Side-chain replacements in a minibinder against adenosylmethionine decarboxylase

The starting design was a 76-residue minibinder that laid its second and third helices across a sheet of strands in the target, adenosylmethionine decarboxylase. Every structure here was predicted, and every binding outcome was inferred from those predictions, with nothing measured.

Target sequence: MNTSGIQSIAVKVSGSNSALLDDADGLQKLMRDIAEAAGLHHLESVTHQFSPQGISAALLLSESHIAIHTWPESGVAYIAMTTCKMLDDDKLQQIKELAAQLLGAKNIIMKEMTL

Starting design: MSSVESEEGMTPERVAAIFREVDRGAETAEDPLLRLAYELGRVEALQAETPLERRLAALTGVLVLEAVERVLRRRQ

The predicted pose of the binder on its target:
Amino acid sequence: MNTSGIQSIAVKVSGSNSALLDDADGLQKLMRDIAEAAGLHHLESVTHQFSPQGISAALLLSESHIAIHTWPESGVAYIAMTTCKMLDDDKLQQIKELAAQLLGAKNIIMKEMTL
Amino acid sequence: MSSVESEEGMTPERVAAIFREVDRGAETAEDPLLRLAYELGRVEALQAETPLERRLAALTGVLVLEAVERVLRRRQ
């Protein structure tokens, strides 16, 4: 593994569009858009749809992963990205804005930890 | 909460077991992609501050390992 550290990024969005939070293909595209913004190459995806609604999905990247877990009924989603390719503040802000815009979020909180 | 959290059988005991597997896998997995997945999962678990966040980190780990498994099967 060719890295100097690992960065864990957690995003919570609220007030989001309920239909978008229950759209598995749209959520996978969002994760691919985040990966593209971060300059990361995707390898594989997994999606689980729950009844009556809600999605848990992951996108595996060559040096990281992205996951999203949604509650359409509450307009809430959690996005996790953990990577050994360190992202600078400009990239982190870009990812935050992309998630908020594409999910139509009224509120977004991001926290980040580097080891 | 929604069915996402409860339908996977993500009890506190299962969550703890998943995190023990992640710690062991990060140190013992032979395939670089699998080892990386375990190492990233361990860091993500350390950031989890609430019971919900820990359950989500565990579920993320399960999904990521499933994705890795699919990649490795294709490479055989």

From helix 2, binder Val43 rested against target Ile6, Thr82 and Leu115, while binder Glu44 and Gln47 hydrogen-bonded to target His65 and Ser8, respectively. Helix 3 ran from target Trp71 and Tyr78, past a patch around Ala57, Ala58 and Leu60, to the strand carrying target Leu43 through Val46. Both chains had a Glu44 and an Ala67, so those names need some care.

The first candidate, E66Y in helix 3, was predicted to bind much more weakly than the starting design. Binder Glu66 had lain against target Val46 and hydrogen-bonded to target His48. With tyrosine, the binder could not be placed reliably, so there were no new contacts to interpret. A bulky, less polar side chain may have suited this site poorly. The starting design remained the parent sequence, meaning the best so far and the one on which the next replacement was made.

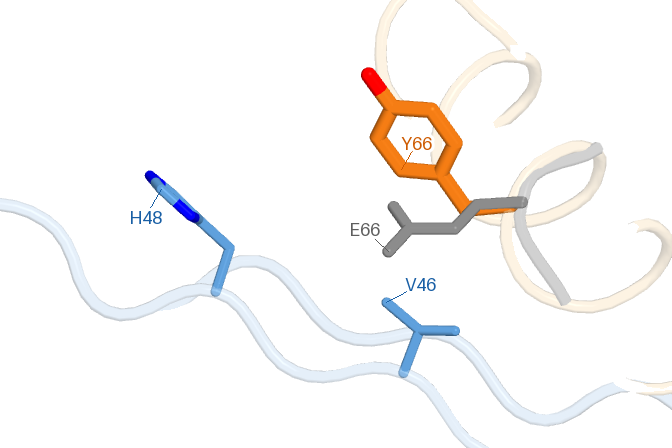
E66Y beside target Val46 and His48, with the old side chain in gray, the new one in orange and target residues in blue. Dashes in these pictures mark polar contacts in a single prediction; the text counts only contacts that most of the models share.

L56I, also in helix 3, gave a predicted gain and was carried forward. Leucine had touched target His69, Trp71 and Tyr78, and isoleucine kept the latter two. Elsewhere, binder Leu40 and Glu44 settled against target His65, and that glutamate also met target Thr82, while binder Glu49 lost its salt bridge to target Lys111. Isoleucine branches closer to the backbone, and that shape may have seated the helices better while keeping a hydrophobic surface against the two aromatic rings.

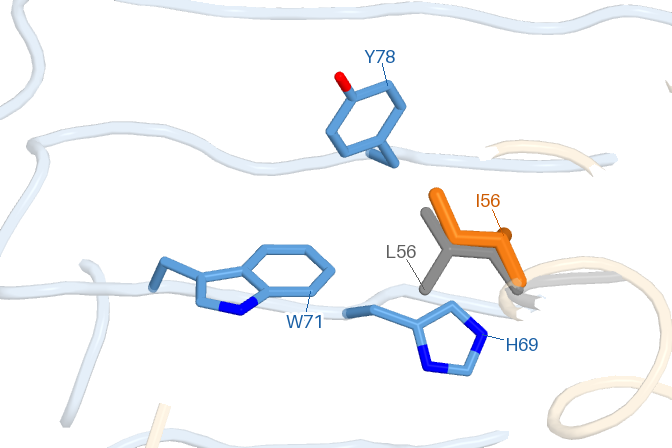
L56I with target His69, Trp71 and Tyr78.

With E44H+L52I, in helices 2 and 3, predicted affinity stayed about level with the new parent sequence. Binder Glu44 had hydrogen-bonded to target His65 and Thr82, whereas histidine only grazed target Ser8, Ala80 and Thr82. Binder Ile52 kept leucine's contacts with target Trp71 and Tyr78, and binder Gln47 gained a hydrogen bond to the backbone of target Ser8. The glutamate's bonds may have been dispensable, or their loss may have been offset. Neither replacement was kept.

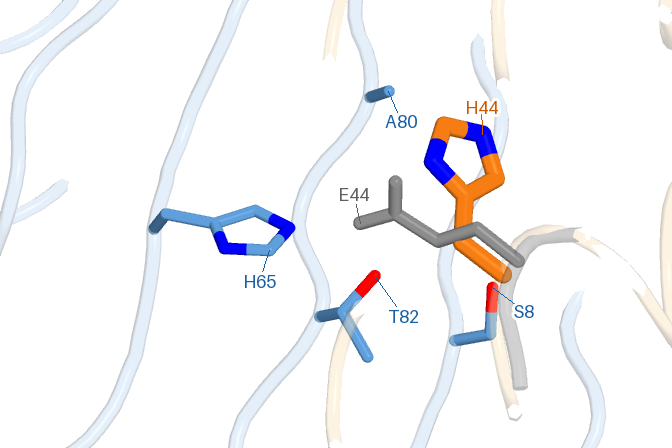
E44H near target Ser8, His65, Ala80 and Thr82.

E44Q+R70N, again one in each helix, was predicted to destabilize the complex. Glutamine gave up the hydrogen bonds to target His65 and Thr82 and made only glancing contacts. Binder Arg70 had formed a salt bridge with target Glu44, bonded to the backbone of target Ser45 and leaned on target Val46. The shorter, neutral asparagine reached only the glutamate, to which it hydrogen-bonded. A new contact between binder Leu40 and target Thr83 apparently did not compensate, and either replacement could have been responsible.

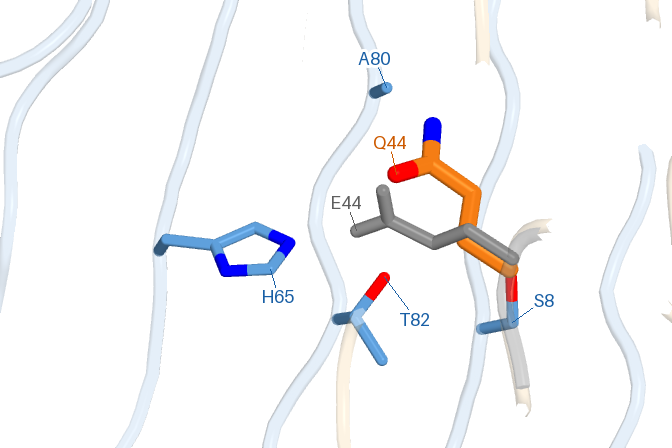
E44Q near target Ser8, His65, Ala80 and Thr82.

R70K alone left predicted affinity essentially unchanged and was not adopted. Lysine preserved the salt bridge to target Glu44 and the bond to the backbone of target Ser45, losing only the contact with target Val46. This suggested that a long, positively charged side chain was enough at this site.

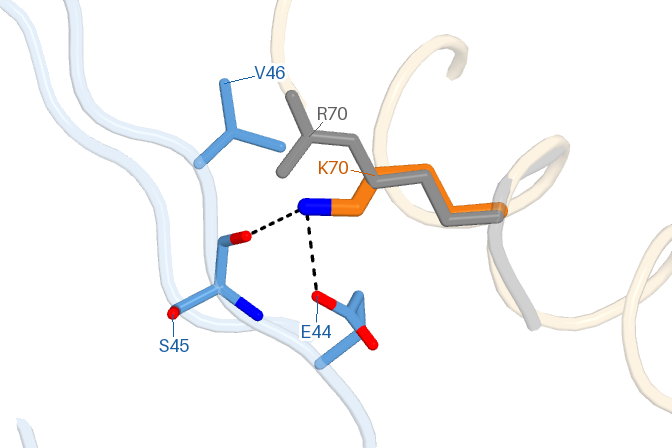
R70K against target Glu44, Ser45 and Val46.

Predicted affinity fell with L40I+L63T, in helices 2 and 3. Binder Ile40 kept target Ser64, His65 and Thr82 but no longer reached target Ile6. Binder Leu63 had covered target His48, Ser56, Ala57 and Ala58, while threonine touched the two alanines and target Val46. Binder Leu33 also picked up target Leu60. A smaller, polar residue plausibly covered the alanine patch less well, although the two replacements were not tested apart.

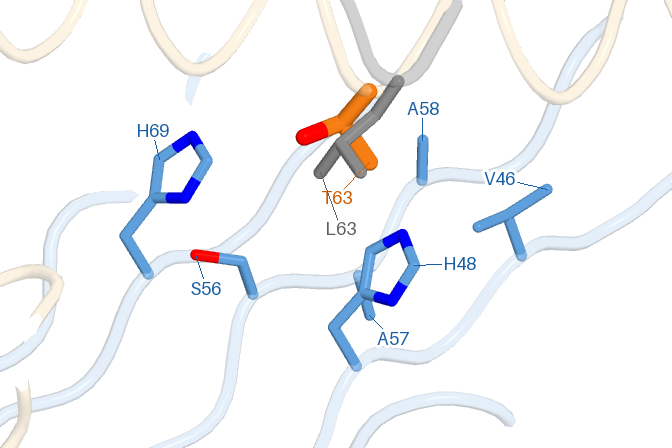
L63T among target Val46, His48, Ser56, Ala57, Ala58 and His69.

A67E, in helix 3, brought a large predicted loss. The binder's alanine had tucked its methyl group against target Glu44 and Leu60, and the candidate yielded no trustworthy arrangement of the two chains. The likely problem was too little room for a long side chain, perhaps compounded by repulsion from target Glu44.

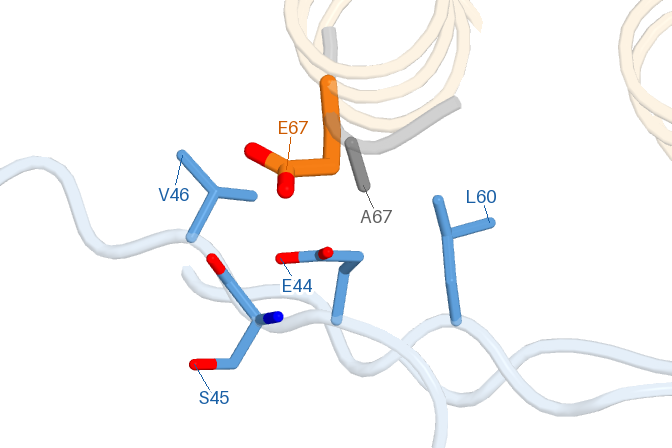
A67E with target Glu44, Ser45, Val46 and Leu60.

S2L, in the binder's N-terminal loop, made no appreciable difference to predicted binding and was not kept. Neither serine nor leucine held a consistent contact with the target, so the added hydrophobic group presumably had nothing to bury itself against.

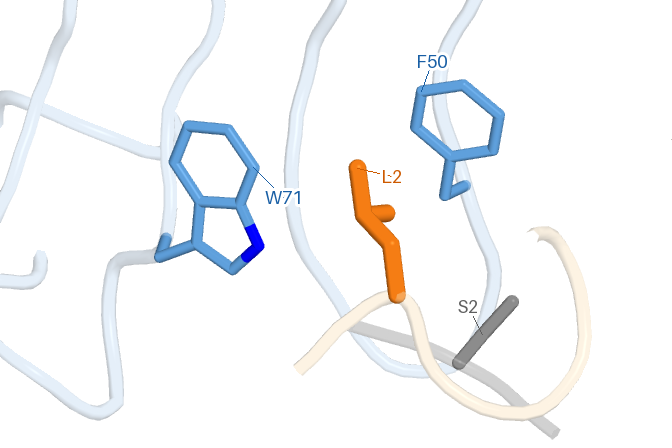
S2L with target Phe50 and Trp71, the old binder superimposed on the new pose.

The candidate E5M+E66L, changing that loop and helix 3, was predicted to destabilize the complex severely. Binder Met5 found target Phe50 and Trp71, where glutamate had held no lasting contact. Binder Leu66 kept target Val46 but could not hydrogen-bond to target His48. Binder Gln47 gained a bond to the backbone of target Ser8, but the helix 2 packing on target His65 and Thr82 that had arrived with L56I disappeared. Together with E66Y, this pointed toward a preference for glutamate at binder position 66, though E5M could have contributed.

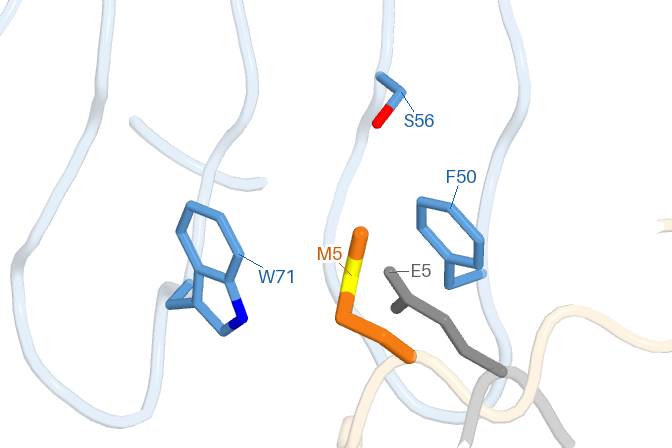
E5M with target Phe50, Ser56 and Trp71.

S2T+Q47K, in the N-terminal loop and helix 2, was predicted to bind about as tightly as the parent sequence, which stayed in place. Binder Thr2 merely brushed target Phe50. Binder Gln47 had hydrogen-bonded to target Ser8 and lain against target Lys111 and Met113. Lysine lost the bond but still lay along Ser8 and Met113, so its long chain may have filled much the same space.

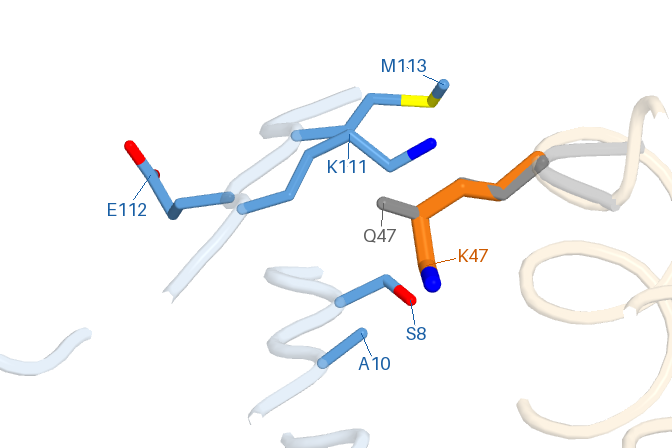
Q47K among target Ser8, Ala10, Lys111, Glu112 and Met113.

I56V, in helix 3, produced neither a predicted gain nor a loss, and isoleucine was retained. Valine kept target Tyr78 and traded target Trp71 for His69. Both residues branch at the beta carbon, which fitted the idea that this shape mattered more than exactly which rings were touched.

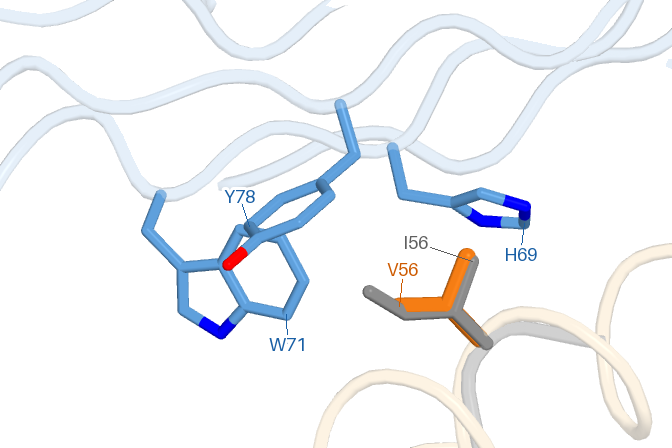
I56V with target His69, Trp71 and Tyr78.

Predicted affinity also held steady for E49I+I56V, which added a replacement in the loop between helices 2 and 3. Binder Glu49 had only skimmed target Lys111, isoleucine there found no regular partner, and binder Val56 touched target His69, Trp71 and Tyr78. Binder Glu53 switched its salt bridge from target Lys111 to Lys12. Target His48 lost both its contact with binder Leu63 and its hydrogen bond to binder Glu66, so that bond alone seemed unlikely to explain the earlier losses involving position 66. The parent sequence was unchanged.

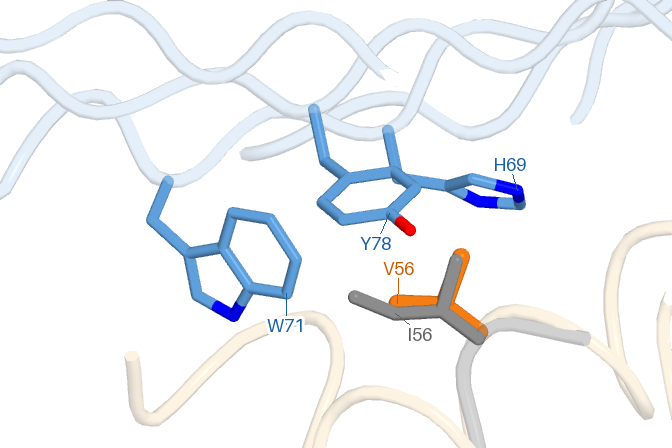
I56V, as part of E49I+I56V, with target His69, Trp71 and Tyr78.

R74V, near the end of helix 3, was predicted to bind more weakly. Arginine had hydrogen-bonded to the backbone of target Leu43 and formed a salt bridge with target Glu44. Valine made no persistent contact, probably because it lacked both the reach and the charge.

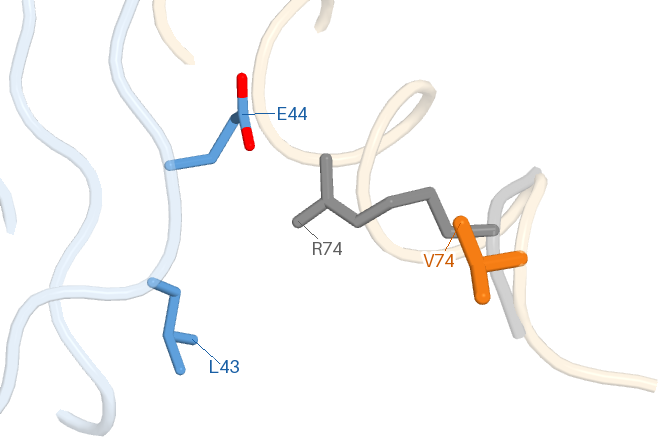
R74V beside target Leu43 and Glu44.

For I56F+T60H, a turn apart on helix 3, predicted affinity fell sharply. Binder Ile56 had sat against target Trp71 and Tyr78, while binder Thr60 had touched target Ala67 and hydrogen-bonded to target His69. The modelled placement of this candidate was too uncertain to read. Two rings may have overcrowded a closely fitting stretch, but neither could be blamed individually.

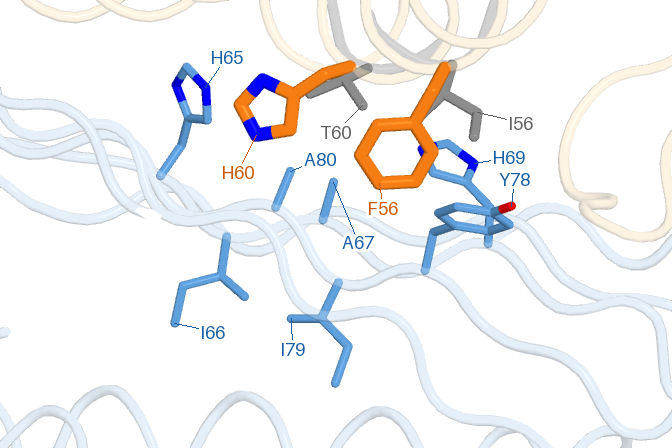
I56F+T60H laid onto the earlier design's pose, with target residues including His65, Ala67, His69 and Tyr78.

Q47N, in helix 2, caused a large predicted loss. Asparagine is just one methylene shorter than glutamine, yet it kept none of the contacts with target Ser8, Lys111 or Met113. Binder Leu63 also lost target His48. Since lysine had been tolerated here, reach appeared to matter more than having an amide.

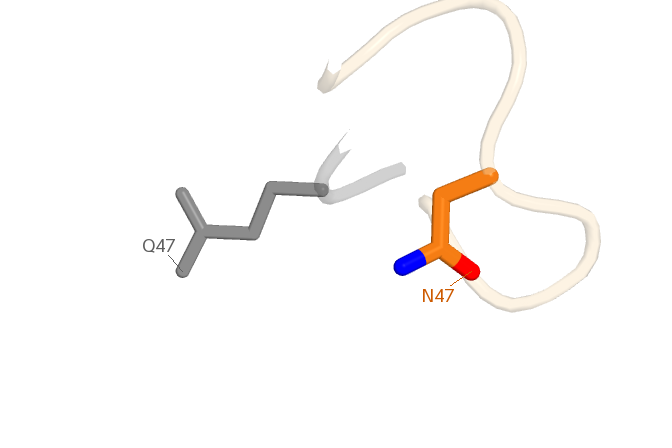
Q47N with the old binder superimposed on the new pose and no target residue near enough to draw.

S6P+L40H, in the N-terminal loop and helix 2, was predicted to stabilize the complex, and both replacements joined L56I in the parent sequence. Binder Ser6 had lacked a stable partner, whereas proline rested on target Phe50. Binder His40 kept target Ile6, His65 and Thr82 and exchanged target Ser64 for Cys84. Binder Gln47 gained a bond to the backbone of target Ser8, and binder Glu49 regained its salt bridge to target Lys111, although binder Glu44 stopped packing against target His65. Proline often sits well on aromatic rings, and flat, polar histidine may have suited its partly polar surroundings, but the credit could not be divided.

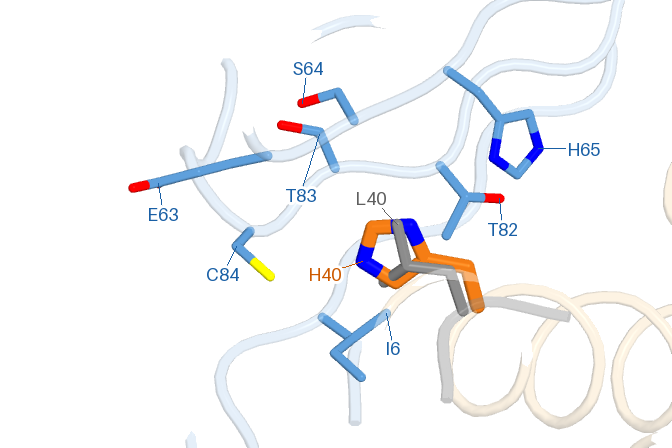
L40H among target Ile6, Glu63, Ser64, His65, Thr82, Thr83 and Cys84.

A67K, in helix 3, was predicted to bind far more weakly than this parent sequence. Lysine kept alanine's contacts and added target Ser45 and Val46, a hydrogen bond to the Ser45 backbone and a salt bridge to target Glu44. Binder Leu63 also gained target Val46. However, binder Glu44 lost its bond to target Thr82, binder Leu59 left target His69, and binder Glu66 left target Val46. With long side chains of either charge faring badly, size was the likelier cause, with lysine making its local contacts at the expense of the wider fit.

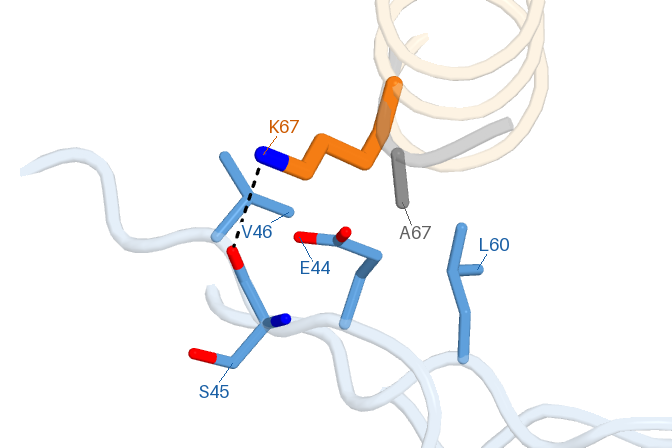
A67K with target Glu44, Ser45, Val46 and Leu60.

The best design overall carried S6P+L40H+L56I. Its interface was modelled with confidence, and it was predicted to bind much more tightly than the starting design.

Final design: MSSVEPEEGMTPERVAAIFREVDRGAETAEDPLLRLAYEHGRVEALQAETPLERRIAALTGVLVLEAVERVLRRRQ

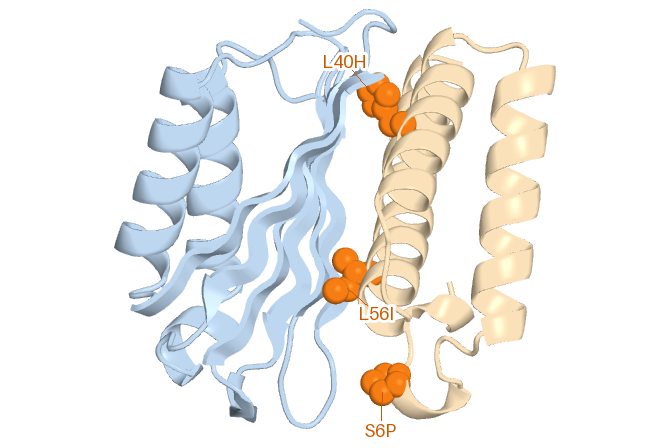
The whole final complex, with the target in pale blue, the binder in pale orange and the side chains of S6P, L40H and L56I as orange spheres.

For this target, the predictions favored a close-fitting helix 3. That meant a beta-branched hydrophobic residue at binder position 56 against target Tyr78 and its neighbors, glutamate at 66, and a small alanine at 67. Binder Thr60 and Leu63 also looked worth keeping, though each was changed only as part of a pair. Near target Glu44, long positive side chains were favored, with arginine or lysine at binder position 70 and arginine at 74.

Elsewhere on the binder, the predictions favored a side chain at 47 long enough to reach target Ser8 and Met113, along with the combination of Pro6 on target Phe50 and His40 near target His65 and Cys84. Binder positions 2, 49 and 52 tolerated the replacements tried. The changes to avoid were shortening 47 or 74, putting a long side chain at 67, exchanging the glutamate at 66 for a hydrophobic or aromatic residue, and placing rings at 56 and 60 together.